Designing an antibody Fv against a NIPSNAP domain-containing protein

Our target is a NIPSNAP domain-containing protein: MIHQLRIYEIFEHNREAFLERFDAHSARIMARHGFTLVATWETSTPNRREFVYLLSWPDEAAKDAGWAAFLADPEWIETKRATREAHGRLVGEIEDRVLVPVGDTPTLRTR

We start from this Fv, with each chain numbered sequentially: VH: EVQLVQSGAEVKKPGASVKVSCKASGYTLTDFGMHWVRQAPGQGLEWIGYIFPKLGYTTYRRKFQGRVTMTADTSTSTVYMELSSLRSEDTAVYYCARLGVSPPLELRWYWGQGTLVTVSS VL: DVQVTQSPSSLSASVGDRVTITCRSSQSIFGFFNVNDISWYLHKPGKAPQLLIYETSRRASGVPDRFSGSGSGTDFTLTISSLQPEDFATYYCQQLYGLRLTFGQGTKVEIK

Folding the sequences together gives this model.
Amino acid sequence: MIHQLRIYEIFEHNREAFLERFDAHSARIMARHGFTLVATWETSTPNRREFVYLLSWPDEAAKDAGWAAFLADPEWIETKRATREAHGRLVGEIEDRVLVPVGDTPTLRTR
Amino acid sequence: EVQLVQSGAEVKKPGASVKVSCKASGYTLTDFGMHWVRQAPGQGLEWIGYIFPKLGYTTYRRKFQGRVTMTADTSTSTVYMELSSLRSEDTAVYYCARLGVSPPLELRWYWGQGTLVTVSS
Amino acid sequence: DVQVTQSPSSLSASVGDRVTITCRSSQSIFGFFNVNDISWYLHKPGKAPQLLIYETSRRASGVPDRFSGSGSGTDFTLTISSLQPEDFATYYCQQLYGLRLTFGQGTKVEIK
């Protein structure tokens, strides 16, 4: 099992539009392509506001397949097009970290 | 229009292998994954596995691991499921199925017509 | 592996009855709104399964209003508000988790 940490720069003026898109569309569409969303957070640094989320995958091949399917999803493509038309870019820089366990693998508990 | 057309019924002896085909039309095979599901007589639906043709990714239900192989031929838009070491309990109707989004963005599950595989002495 | 337990395994009902079928998943993902992809299917012998409900509560195209889905966490429900003659069939819930599908055992709805 591996994890994937995603760190999005989000623009202050589009924060609500971003969160609404994630809530109503992104997470749901991700789920049908096998994404397992472990947790989400929001934070700020001196330079930017960030939306942070953690995914889990059985392995890197599953991650690659899930992402490829998600990015090709016509509903997701249309969602990005529509929100860009209404609000401009919602997301700035994206940092992505594949995380592997250290030592005996702790399991994040799901309920 | 998305269609999944499967190969015809097969009769096999115990210990043999069967390879069922699922030809896809109306979409790009490599953009979406394909599931295989079966139903034995008097039984419920049972998931066998999944293939994502673009990357050659496969994952199988644990009970089929080691007996099932799924492959794709993108030049013919066809996915295959091969089940080896057949037993009488493998007698079932085998379906390919795909999740898709059809115009105007309606989510659908597309199913093949089913392939009866009979395993008998 | 995710397991999905469906109940009841069978029921007898009359045309016009309200029917409720439940589905319990062994796995839920907390944090972001129980994002479980639960689907409900109608299945008749000799035919491919017919999708009724997807993403827990969304009705598939062409499916009558009498079918509705609800639930969260690990507990999900299909409701048929007024049973019609064409609704006598076997119903399956299905969970999609990590590109893997898991089906419930099925619920046979029989005419009383």

The structures and binding effects, however plausible, are computed rather than measured.

We begin with heavy-chain L99E/light-chain F30W. Leu99 rests against target Arg32, and Phe30 grazes target Leu37. The modeled complex suggests that the pair greatly loosens binding compared with the start, which remains our working design. No reliable pose emerges, so we have no new contacts to inspect and cannot divide the blame.

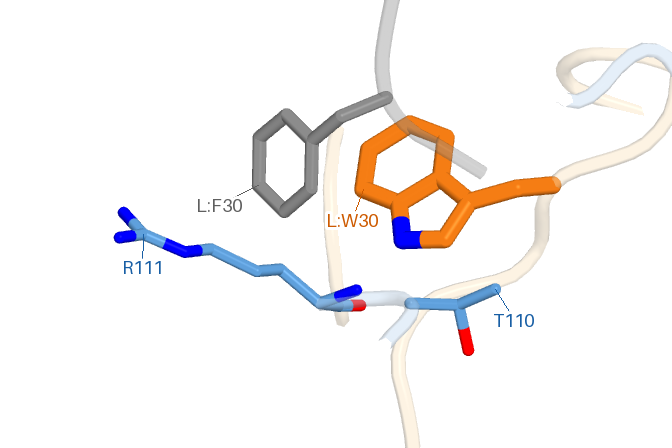
Light-chain F30W, laid onto the earlier pose, with the old side chain gray, the new one orange, and target Thr110 and Arg111 blue. Here and below, any dashes link polar atoms that lie close in one sampled model; only those that persist from model to model count as bonds in the text.

Now take heavy-chain L55W/light-chain S28W. Leu55 lies against target Asp64 and Ala65, while Ser28 has no lasting contact. Per the model, these swaps probably lower affinity sharply. The Fv cannot be placed with confidence. Tryptophan may be too large beside that target helix, though neither swap is tested alone.

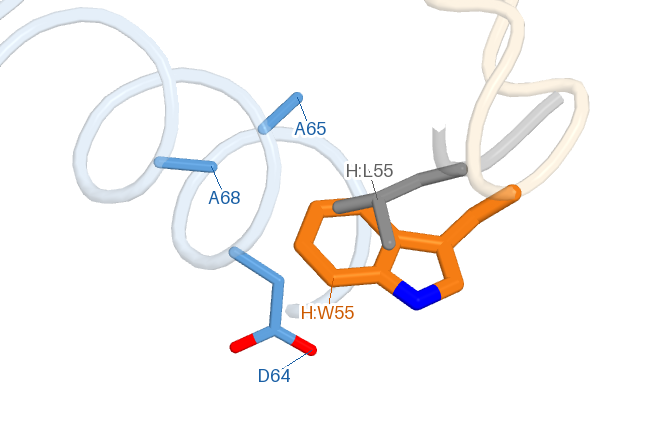
Heavy-chain L55W with target Asp64, Ala65 and Ala68.

Light-chain R58W replaces a CDR-L2 arginine that touches target Arg28, positive charge beside positive charge. By the model's reckoning, this variant is a much weaker binder than the working design. It yields no trustworthy pose, so the contacts cannot tell us why.

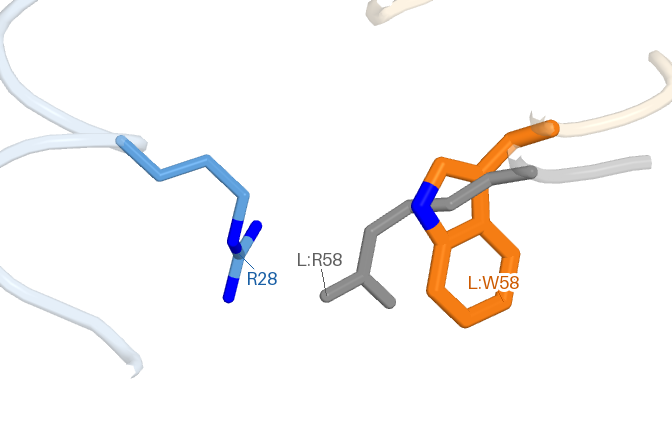
Light-chain R58W with target Arg28.

Consider light-chain I29L/F30L, in CDR-L1. Ile29 has no regular partner, and Phe30 just brushes target Leu37. For this binder, the pair is predicted to be about binding-neutral, and we leave it behind. Neither leucine holds a contact, so there was probably little to lose.

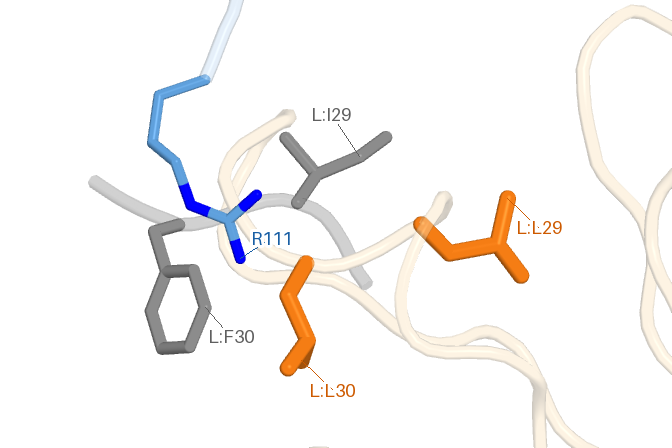
Light-chain I29L/F30L with target Arg111, the old binder laid onto the new pose.

Light-chain S28D/R58E puts acids in place of the uninvolved Ser28 and of Arg58, the neighbor of target Arg28. The modeled complex suggests that this loosens binding. Asp28 grazes target Arg111, and Glu58 forms no salt bridge or other steady contact. Both variants lacking Arg58 fare worse, hinting that its packing is worth more than the repulsion costs.

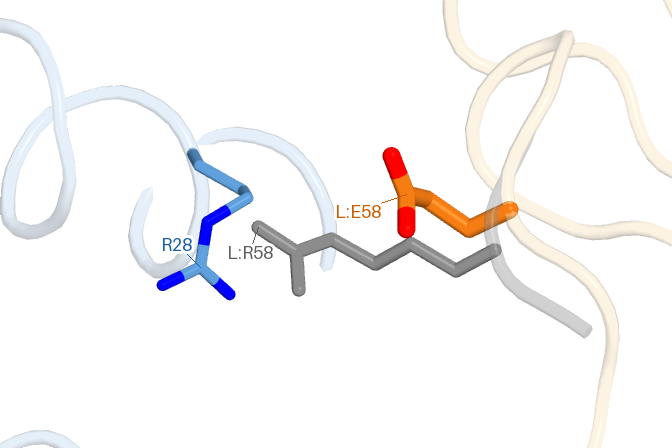
Light-chain R58E with target Arg28.

Turn to heavy-chain F32Y/Y57L. Phe32 skims target Pro74, and Tyr57 covers target Ala61, Ala62 and Ala65. Per the model, the swaps probably leave affinity about where it was, so the working design stands. Tyr32 still skims Pro74, Leu57 keeps only Ala65, and the pose shifts. Heavy-chain Phe52 trades target Ala65 for Ala72, and heavy-chain Leu55 leaves that helix. Meanwhile heavy-chain Asp31 reaches target Pro74, and heavy-chain Val101 reaches target Arg32. The gains may offset the losses.

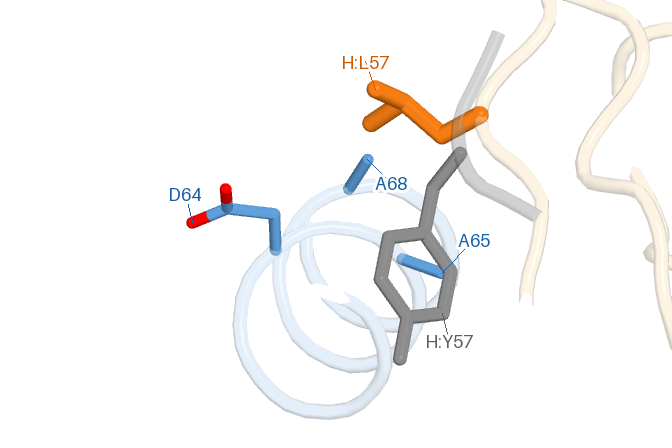
Heavy-chain Y57L with target Asp64, Ala65 and Ala68, the old binder laid onto the new pose.

Heavy-chain P104S changes a CDR-H3 proline with no persistent target contact. By the model's reckoning, this variant is a stronger binder, and it becomes the working design. Serine makes no steady contact either, and light-chain Phe32 loses its hold on target Leu37, so the contacts do not explain the gain. Perhaps removing proline's backbone restraint lets the loop settle more comfortably.

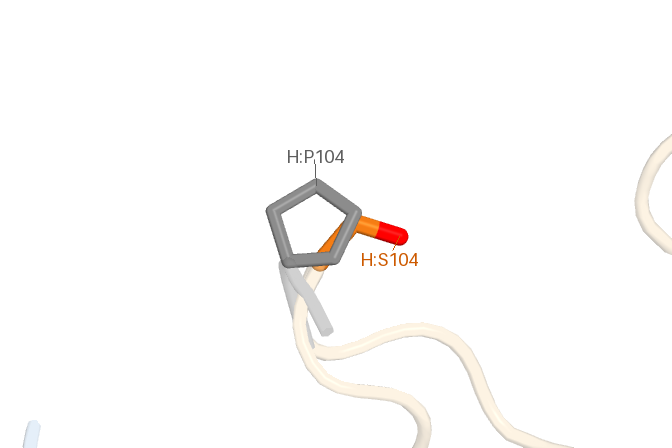
Heavy-chain P104S, with no target residue near enough to draw.

On that background comes light-chain V35E/L96Y. Val35 has no steady contact at this point, and Leu96 leans on target Arg32. For this binder, the pair is predicted to hinder binding severely. Neither new residue engages the target. Light-chain Glu55 loses its salt bridges to target Arg28 and Arg32, and light-chain Leu99 leaves target Gly34. The added bulk or charge may displace the light chain.

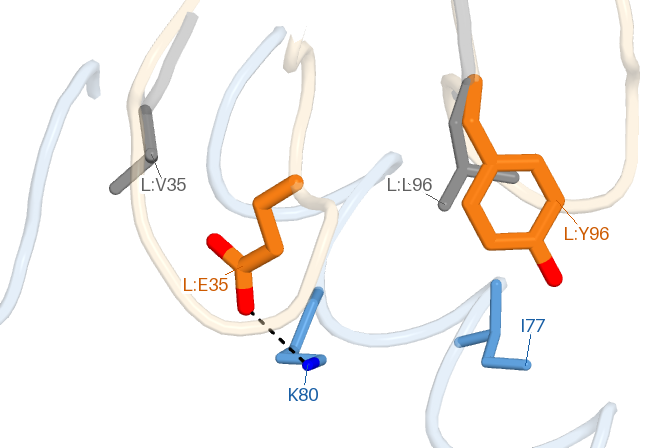
Light-chain V35E/L96Y with target Ile77 and Lys80, the old binder laid onto the new pose.

In heavy-chain V101K/light-chain Y97D, the outgoing valine touches target Pro74 and the tyrosine touches target Thr36. The modeling suggests that these swaps loosen binding greatly. We get no dependable pose. Charged groups are costly to pull out of water, which could be the trouble at either position.

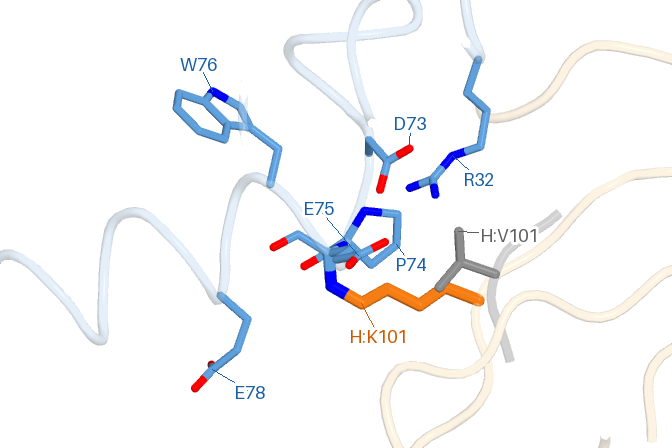
Heavy-chain V101K with target Arg32, Pro74, Glu75 and Glu78 among the residues drawn.

Light-chain D37V replaces an aspartate in glancing contact with target Ala31 and Arg32. Per the model, it probably does not alter affinity much, and it is not kept. Valine settles against Ala31, but light-chain Phe33 lets go of target Leu37, plausibly an even trade.

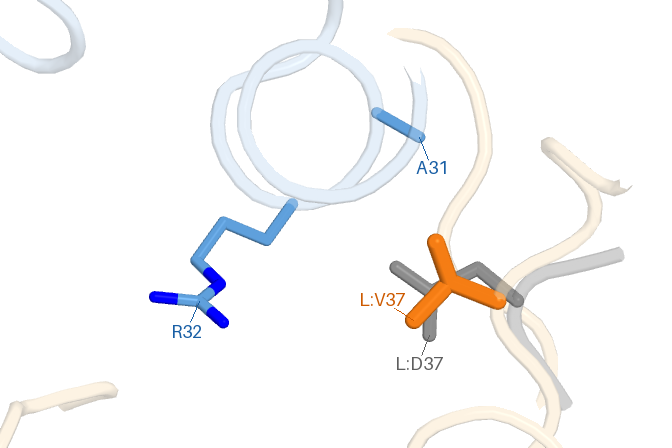
Light-chain D37V with target Ala31 and Arg32.

Next is heavy-chain L99V/light-chain F30V. Leu99 presses on target Arg32, and Phe30 now sits against target Thr36. By the model's reckoning, this variant is a weaker binder than the working design. Val99 has no stable contact, and Val30 meets target Thr110 instead. Valine may be too short to reach Arg32, although both variants that remove heavy-chain Leu99 also change light-chain Phe30.

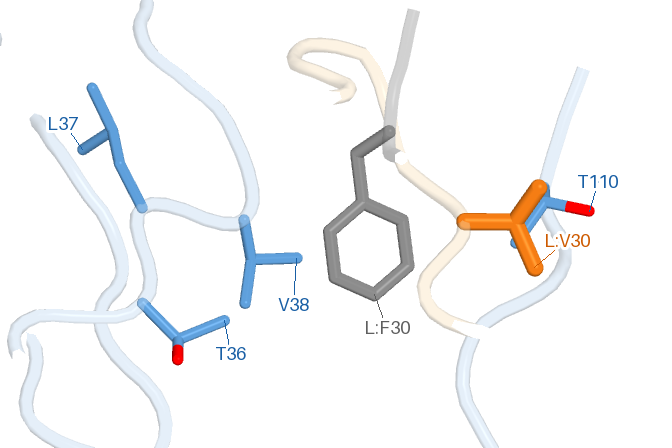
Light-chain F30V with target Thr36, Leu37, Val38 and Thr110.

Look at light-chain L96Q/L99F, in CDR-L3. Leu96 touches target Arg32, and Leu99 touches target His33 and Gly34. For this binder, the pair is predicted to help binding, and both swaps join the working design. Gln96 hydrogen-bonds to the backbone of Arg32. Phe99 keeps the leucine's partners and extends to target Ala62, Ala65 and Gly66, small residues that probably leave room for a ring. Either swap, or both, could supply the gain.

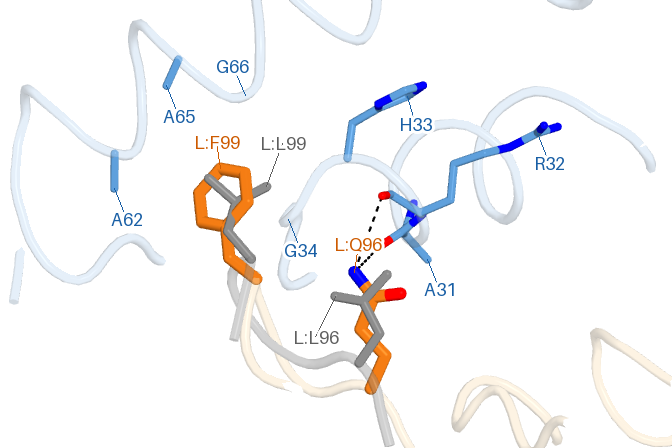
Light-chain L96Q/L99F with target Ala31 through Gly34, Ala62, Ala65 and Gly66.

Then we have heavy-chain L105G/light-chain Y97H. Leu105 lies on target Pro74 and Glu78, and Tyr97 on target Thr36. The modeled complex suggests that the pair tightens binding, so we carry both forward. Gly105 only brushes target Glu75, and His97 has no steady partner. However, heavy-chain Pro103 takes over Pro74 and Glu78, and heavy-chain Val101 gains target Arg32 as heavy-chain Leu107 loses it. Glycine may let CDR-H3 rearrange, but we cannot separate its effect from the histidine's.

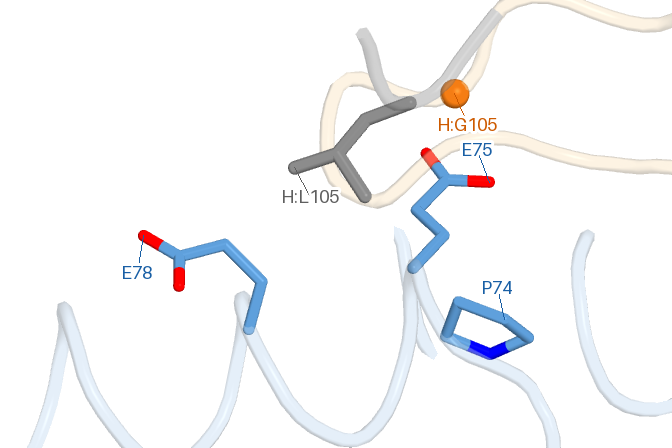
Heavy-chain L105G with target Pro74, Glu75 and Glu78.

With light-chain G31P/D37V, we replace a glycine that skims target Leu37 and Val38 and an aspartate that now has no lasting contact. Per the model, affinity probably stays about the same, and we keep neither swap. Pro31 holds no contact and Val37 only grazes target Ala31, apparently exchanging one faint touch for another.

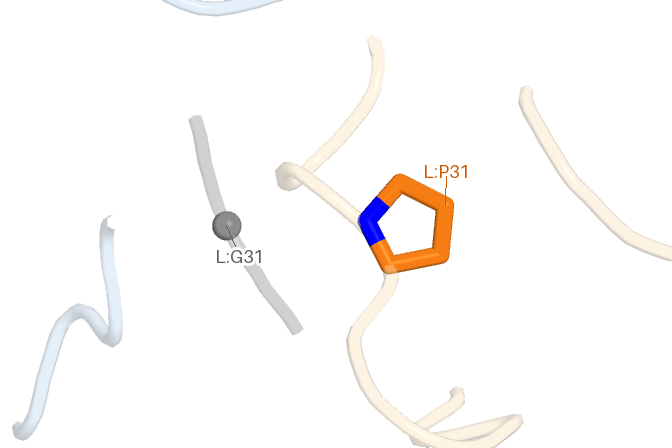
Light-chain G31P, the old binder laid onto the new pose, with no target residue near enough to draw.

Light-chain F33P removes a ring that rests on target Ala27 and Leu37. By the model's reckoning, this variant is about as good a binder as the working design, which stays unchanged. Pro33 finds no steady partner, but light-chain Phe32 picks up target Ala31 and Thr36, which may compensate.

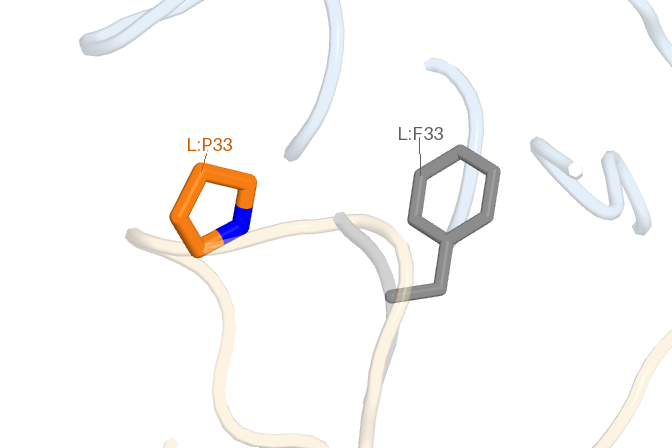
Light-chain F33P, the old binder laid onto the new pose, with no target residue in drawing range.

Light-chain G31P/F33P combines the prolines, replacing the glycine that brushes target Leu37 and Val38 and the ring on target Ala27 and Leu37. For this binder, the pair is predicted to be roughly binding-neutral, and it is not adopted. Pro31 grazes target Leu37, Val38 and Arg111, while Pro33 is disengaged. Light-chain Asn34 gains a hydrogen bond to the backbone of target Asp23, perhaps making up for the ring.

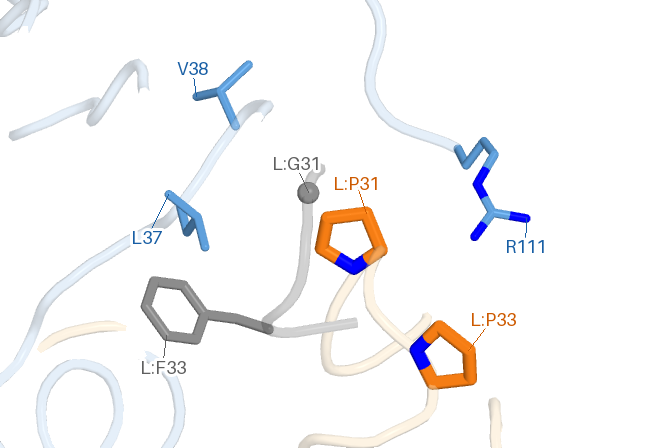
Light-chain G31P/F33P with target Leu37, Val38 and Arg111, the old binder laid onto the new pose.

Our best design, then, carries heavy-chain P104S/L105G and light-chain L96Q/Y97H/L99F. Its interface is modeled with confidence, and it is predicted to bind far better than the start: VH: EVQLVQSGAEVKKPGASVKVSCKASGYTLTDFGMHWVRQAPGQGLEWIGYIFPKLGYTTYRRKFQGRVTMTADTSTSTVYMELSSLRSEDTAVYYCARLGVSPSGELRWYWGQGTLVTVSS VL: DVQVTQSPSSLSASVGDRVTITCRSSQSIFGFFNVNDISWYLHKPGKAPQLLIYETSRRASGVPDRFSGSGSGTDFTLTISSLQPEDFATYYCQQQHGFRLTFGQGTKVEIK

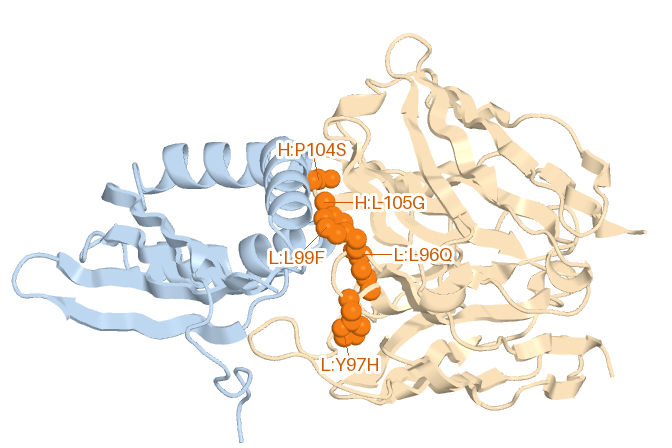
The whole final complex, with the target pale blue, the binder pale orange, and side chains that differ from the start as orange spheres.

So what does this target want? Around target Arg28 and Arg32, the predictions favor a mixture of packing and polar contacts. Heavy-chain Leu99 and Val101 lay aliphatic side chains against Arg32, light-chain Gln96 offers an amide to its backbone, and light-chain Glu55 supplies an acid for Arg28.

Along the target's alanine-rich helix, from Ala61 to Ala69, they favor rings and other hydrophobic groups: heavy-chain Phe52, Leu55 and Tyr57, together with light-chain Phe99, which also spans target His33 and Gly34. In CDR-H3 they favor small residues at heavy-chain 104 and 105, with heavy-chain Pro103 covering target Pro74 and Glu78. CDR-L1 tolerates several swaps without any predicted gain.

The predictions argue against replacing light-chain Arg58, despite its like-charged neighbor. More tentatively, because these swaps came in pairs, they argue against shortening heavy-chain Leu99, putting charges at heavy-chain 99 or 101 or light-chain 35 or 97, and placing large rings at heavy-chain 55 or light-chain 96.